# A helical minibinder against a carrier domain

The surface covered by the binder was a strip of hydrophobic side chains, spread over helices and a loop and bordered by acidic residues. It belonged to a carrier domain-containing protein from Verrucomicrobiaceae.

Target sequence: MSSNPNRDPETLRRTLLTLVNEELPRLHGRTPQDWPPVSSDTQLFETGRLDSLSILHLIGAIEDHTGQPVPDWLVSMKYFQSIETITQTFGHEPTHSNA

Starting binder: SEEEKEEKLERIARYMAAITIIDIMRAEELPDNEEEIEELVKEGEEAFKKTLKELAKEEGLDEEEGKEILEYFKEVLKEKLEKILEERKENN

Predicted starting complex, target first:
Amino acid sequence: MSSNPNRDPETLRRTLLTLVNEELPRLHGRTPQDWPPVSSDTQLFETGRLDSLSILHLIGAIEDHTGQPVPDWLVSMKYFQSIETITQTFGHEPTHSNA
Amino acid sequence: SEEEKEEKLERIARYMAAITIIDIMRAEELPDNEEEIEELVKEGEEAFKKTLKELAKEEGLDEEEGKEILEYFKEVLKEKLEKILEERKENN
Repeated sequence: MSSNPNRDPETLRRTLLTLVNEELPRLHGRTPQDWPPVSSDTQLFETGRLDSLSILHLIGAIEDHTGQPVPDWLVSMKYFQSIETITQTFGHEPTHSNA
Repeated sequence: SEEEKEEKLERIARYMAAITIIDIMRAEELPDNEEEIEELVKEGEEAFKKTLKELAKEEGLDEEEGKEILEYFKEVLKEKLEKILEERKENN
């Protein structure tokens, strides 16, 4: 078993891109024609593509990467607006205090 | 263990409450008073019930567990909305 929860932001970015572009459409019964691929910079909430269940899956992927639960105060538009923002927030060691 | 499952369910409820706040903010429907908070909690409950059906399939929740997570979600959502209302009054 390879180590998945390293603090490599590129690994998290690729995981999230695969989740949003491949796994979530399949779970929702969507095709790529109905669900155009996003990039790291795509504003996720403006696409209309993130429902509550999809966000829970994003959180799960983040937790698998970090090895720790996501603080619920970080579950917000500010920190989840794009895959790039999520990667910057969770792909490195937290620079913000754990309060 | 049963304690680990309970903690996971409570965490899910907190995430769902935070996600509901995102939806409210995107809709520009932040509350101005307690009556609006009660209306938003009721609307959030109805929206969460749809997500809860899918979540129950994925997590294997029974009806009792589903009711417990729903009630906790409503309590957390109300608390978050009341904090937002309080903060807006202090800043406005």

The binder's first helix lay along this strip, from target E63 and P69, past I59, L56 and V75, to F45 and M77. Its second helix touched target L53, and its third reached target D72. All structures and binding outcomes here were computed, and none was measured by experiment. Each variant was made from the best design so far and compared with it, and edits always name binder residues.

## Helix 1 and its supporting helices

My read on Y15L/D23F was a probable large loss in affinity. The variant had no reliable docked position. Binder Y15 had packed against target L56, I59, V70, D72 and V75 and hydrogen-bonded to E63 and the V70 backbone, whereas binder D23 had only grazed target S52. The pair did not reveal which edit was responsible.

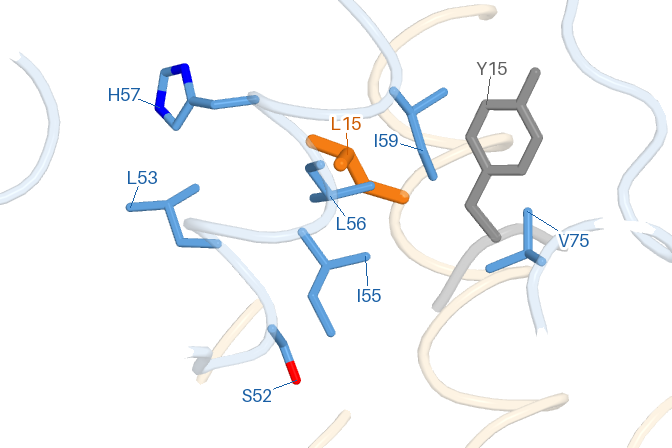
Y15L laid onto the earlier pose near target L56, I59 and V75, with the old side chain gray, the new one orange and target residues blue. Each close-up shows one of several predicted models, with close polar atoms joined by dashes; the text goes by what most predictions agree on, which may be fewer bonds.

The E28G variant's predicted engagement with the target remained steady. Neither glutamate nor glycine made a lasting contact from this binder loop, which suggested that the interface had little use for the side chain. The starting design stayed in place.

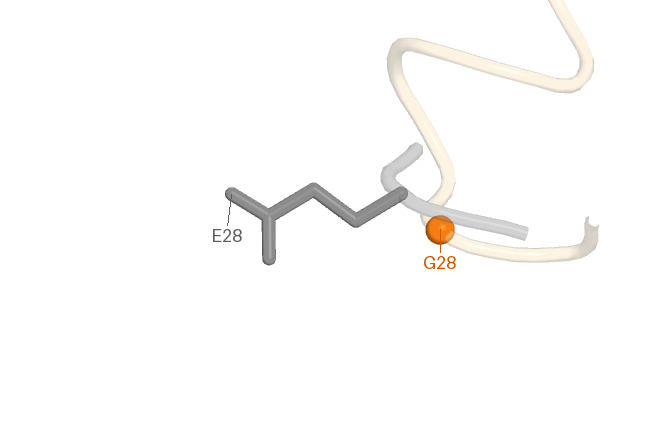
E28G, with no target residue near enough to be drawn.

Carrying L55E/K80N, the binder was expected to attach far less firmly. No dependable pose emerged. Binder K80, on helix 3, had formed a salt bridge with target D72, which a neutral asparagine cannot reproduce. Binder L55, on helix 2, had only brushed target L56, but a charge there may have disturbed the binder's own packing.

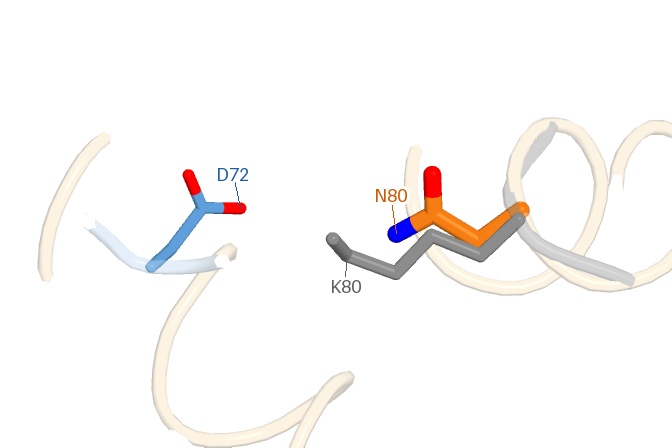
K80N laid onto the earlier pose beside target D72.

Introduced into the starting design, R11H/T51D preserved predicted binding. Binder position 11 gave up its salt bridge with target E63 and kept only a faint touch on P69, while binder I19 lost target L56. On helix 2, the new D51 packed against target L53, which threonine had merely skimmed. A loss and a gain may have cancelled, and neither edit was retained.

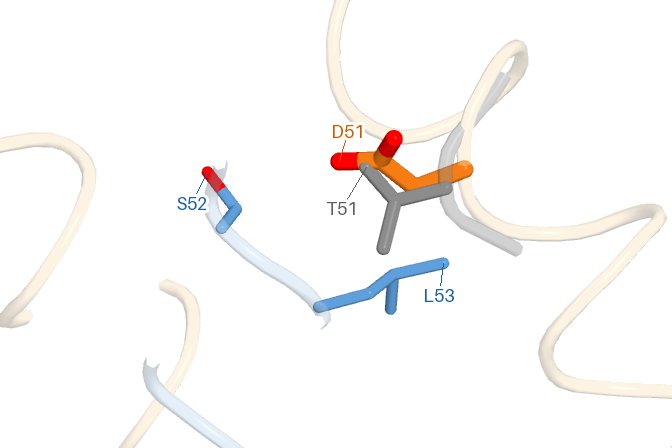
T51D beside target S52 and L53.

## The face of helix 1

For Y15Q/K74L, the prediction was a gain in affinity. Binder Q15 kept the hydrogen bonds to target E63 and the V70 backbone, but packed only against I59. The tyrosine's broad footprint was evidently dispensable. Binder position 74 made no steady target contact before or after, though leucine might have helped the fold. Neither edit could be credited alone, and both entered the best design so far.

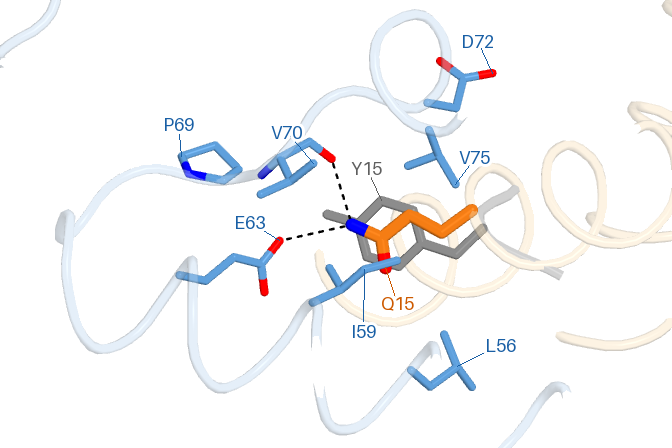
Y15Q among target L56, I59, E63, V70, D72 and V75.

With R26Y, modelled engagement stayed about level. Binder R26 had packed against target F45 and M77 and hydrogen-bonded to the F45 backbone. Tyrosine lost that bond but kept the packing and added target E46, while binder M25 gained contact with target M77. The extra packing plausibly made up for the bond, but the edit was not kept.

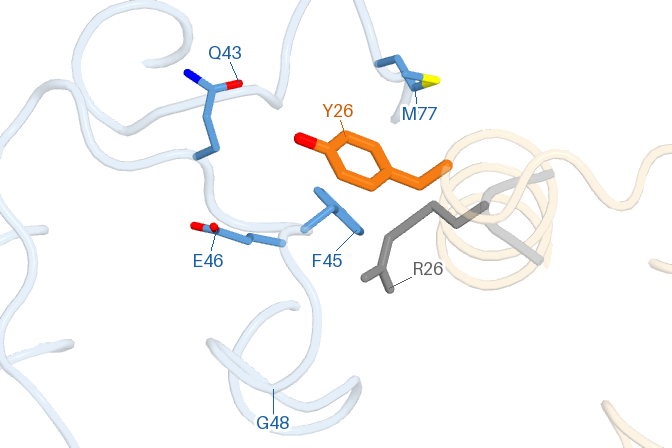
R26Y near target F45, E46 and M77.

Carrying I19V/E58S, the binder was predicted to hold far less firmly. Binder V19, one carbon smaller than isoleucine, still met target S52 and I55 but no longer reached L56. On helix 2, binder S58 lost the glutamate's hydrogen bond to target H57. Both side chains had become shorter, but these modest contact changes did not fully explain so large a drop.

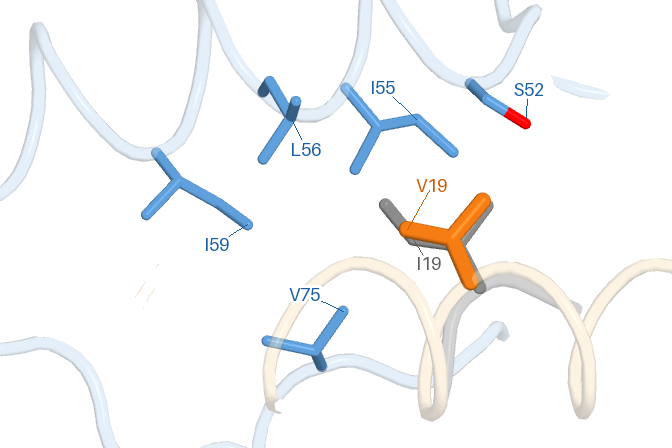
I19V near target S52, I55 and L56.

Placed in the best design so far, R11Y loosened predicted binding. The tyrosine packed against target E63 and P69 and hydrogen-bonded to E63 and the V70 backbone, but the salt bridge was gone. Binder Q15 gained packing on target D72 yet lost its bond to E63, and binder I12 lost target L56. The bulky ring seemed to make its contacts at its neighbours' expense.

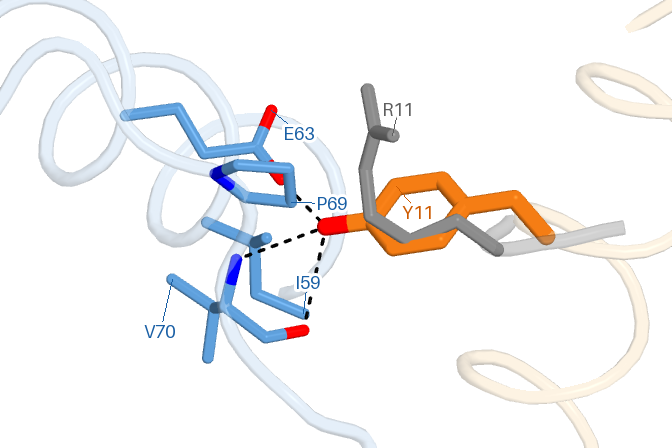
R11Y beside target E63, P69 and V70.

I read I22F/D23E as a probable loss in affinity. Binder I22 had packed among target F45, V75, S76 and M77, whereas phenylalanine kept only F45 and M77. Binder E23 gained a hydrogen bond to target S52, and binder R26 traded target M77 for E46. A flat ring may have fitted this hollow less well than a branched chain, although the edits were not separated.

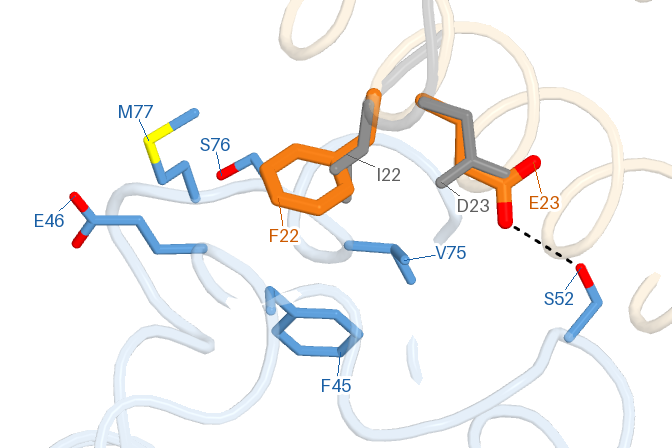
I22F/D23E near target F45, S52, V75, S76 and M77.

The Q15D variant's computed engagement faded sharply. Aspartate still packed against target I59, but it lost the hydrogen bonds to E63 and the V70 backbone and placed a negative charge near E63. Repulsion, together with the cost of shielding a carboxylate from water, was the likely cause.

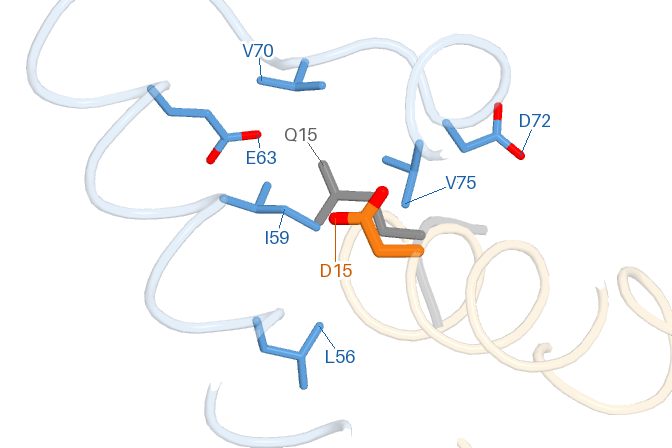
Q15D near target I59, E63 and V70.

## The contacts along helix 1 and beside target H57

With A18V/E58V, the binder was expected to attach much less firmly. Its placement on the target became uncertain. Binder A18 had sat against target D72 and V75, where a branched side chain may not have had room. Valine at binder position 58 also could not hydrogen-bond to target H57, so the cause remained unresolved.

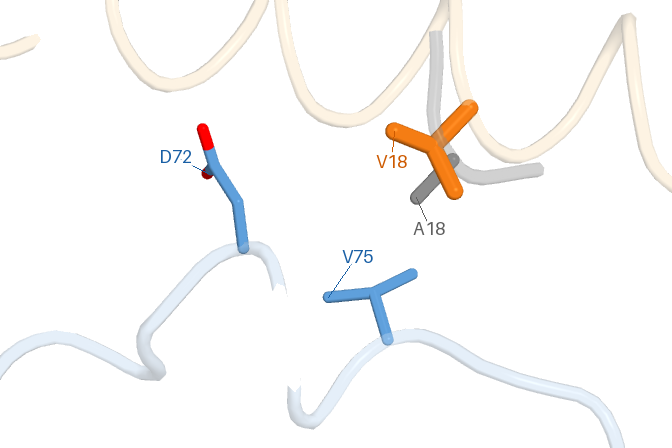
A18V beside target D72 and V75.

Added to the best design so far, R11H/Q15L tightened predicted binding. Binder H11 replaced the salt bridge to target E63 with a hydrogen bond. Binder L15 gave up the glutamine's hydrogen bonds and packed against target L56, I59 and D72, while binder I19 lost target L56. Leucine plausibly suited the hydrophobic strip, with histidine tending its acidic edge. Both edits were carried forward, and the result showed that leucine at 15 was not in itself an obstacle.

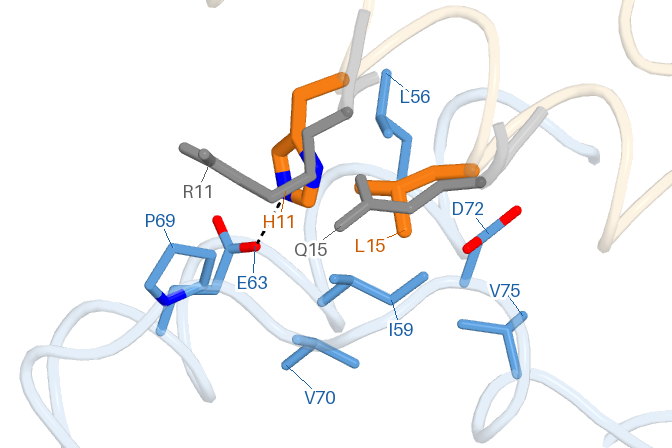
R11H/Q15L among target L56, I59, E63, P69 and D72.

My reading of R14Y/I19F was a steep fall in predicted affinity. No trustworthy pose was found. Binder R14 had packed against target D72 and formed a salt bridge with it, which tyrosine cannot do. Binder I19 had fitted against target S52 and I55, where a ring may have been too bulky. Either change could have unseated the helix.

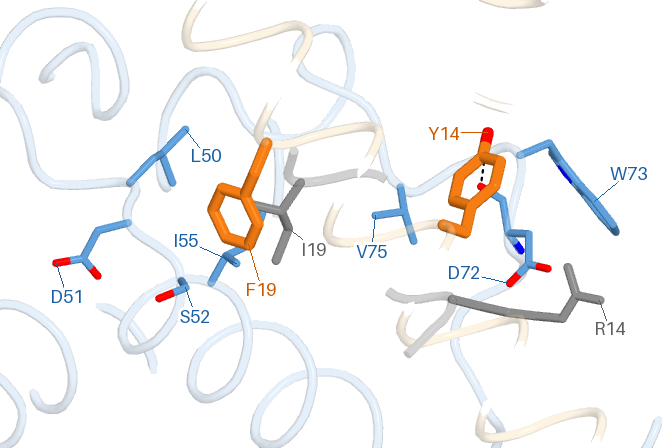
R14Y/I19F near target S52, I55 and D72.

The R26I/E58D variant's engagement likely weakened in the model. Binder I26 still packed against target F45 and M77 but lost the backbone hydrogen bond. The shorter binder D58 reached neither target L53 nor H57. Binder D23 gained a bond to target S52, while binder I12 and M16 lost target L56 and S52, respectively. Since R26Y had shed the same backbone bond without penalty, that loss alone seemed an unlikely explanation.

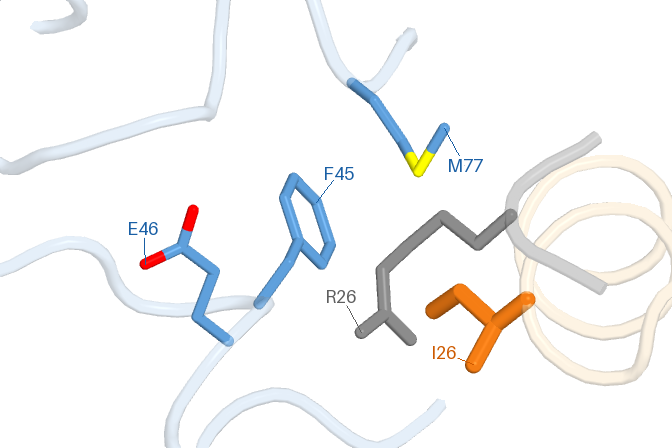
R26I near target F45, E46 and M77.

## The rim at target S52, L53 and H57

Carrying D23F alone, the binder was predicted to attach far less firmly. It had no convincing pose, although binder D23 had only grazed target S52. The ring may have crowded the interface or upset the binder's fold. This edit could also have accounted for the outcome of Y15L/D23F.

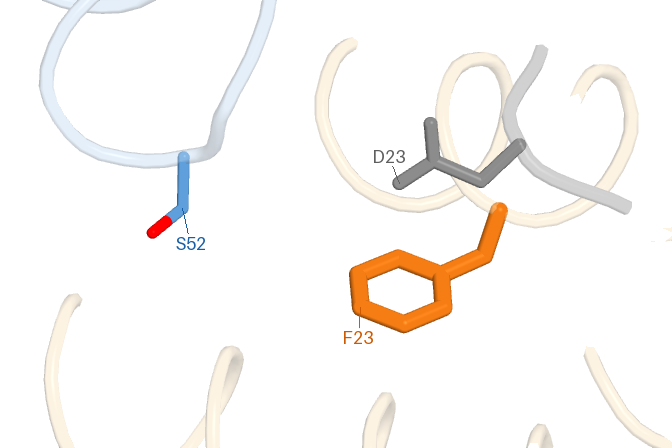
D23F beside target S52.

Made on its own, T51D strengthened predicted binding. Both threonine and aspartate packed against target L53 in this background, so the contacts did not explain the gain. The edit joined the best design so far. Its earlier neutral result had come alongside R11H, in a binder that still had Y15.

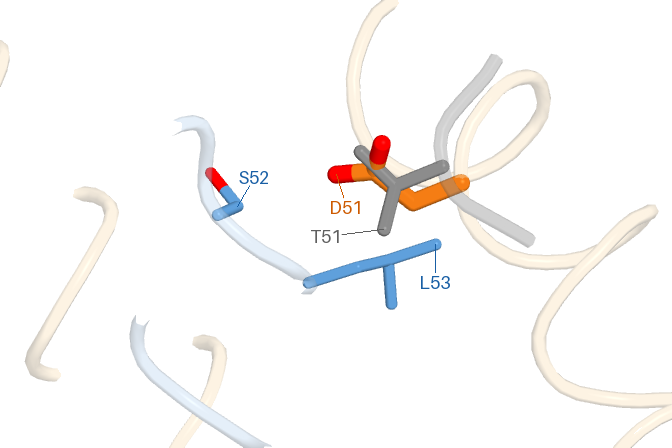
T51D next to target S52 and L53.

I read E2P/E58Y as probably making no real difference to predicted affinity. Binder position 2, at the start of helix 1, stayed clear of the target. Binder Y58 packed against target H57 in place of the glutamate's hydrogen bond, suggesting that reaching this histidine mattered more than the kind of contact. Neither edit was kept.

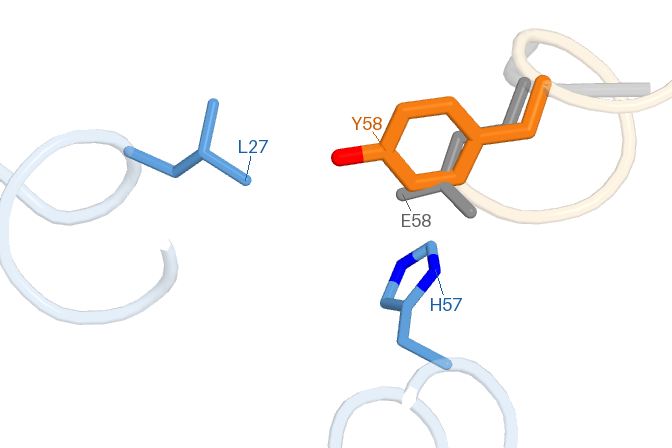
E58Y near target L27 and H57.

## The interface as a whole

The best design overall carried R11H, Y15L, T51D and K74L. It was predicted to bind far better than the starting design, with a confidently modelled interface.

Final binder: SEEEKEEKLEHIARLMAAITIIDIMRAEELPDNEEEIEELVKEGEEAFKKDLKELAKEEGLDEEEGKEILEYFLEVLKEKLEKILEERKENN

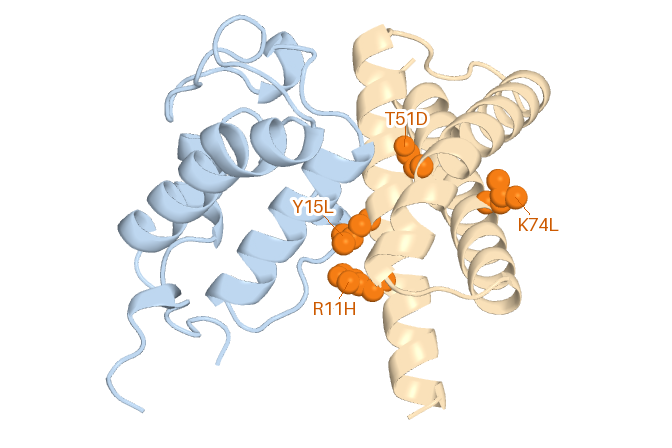
The final complex, with the target pale blue, the binder pale orange and side chains that differ from the start as orange spheres.

The predictions favored a closely fitted, largely aliphatic face on binder helix 1. I12, L15, M16 and I19 covered the target patch formed by S52, I55, L56 and I59. A small A18 lay against target V75, and I22 sat among target F45, V75, S76 and M77.

At the edges, they favored keeping binder R14 and K80 opposite target D72, with H11 bonding to target E63 when paired with L15. Binder position 26 accepted a long arginine or tyrosine over target F45 and M77. On helix 2, binder D51 and E54 met target L53, and position 58 appeared to need enough length to reach target H57.

The clearest things to avoid, each tested alone, were aspartate at binder position 15, phenylalanine at 23 and tyrosine at 11. On the weaker evidence of paired edits, the predictions also argued against enlarging A18, resizing I19, putting a ring at 22, shortening E58, charging L55 or removing the positive charges facing target D72.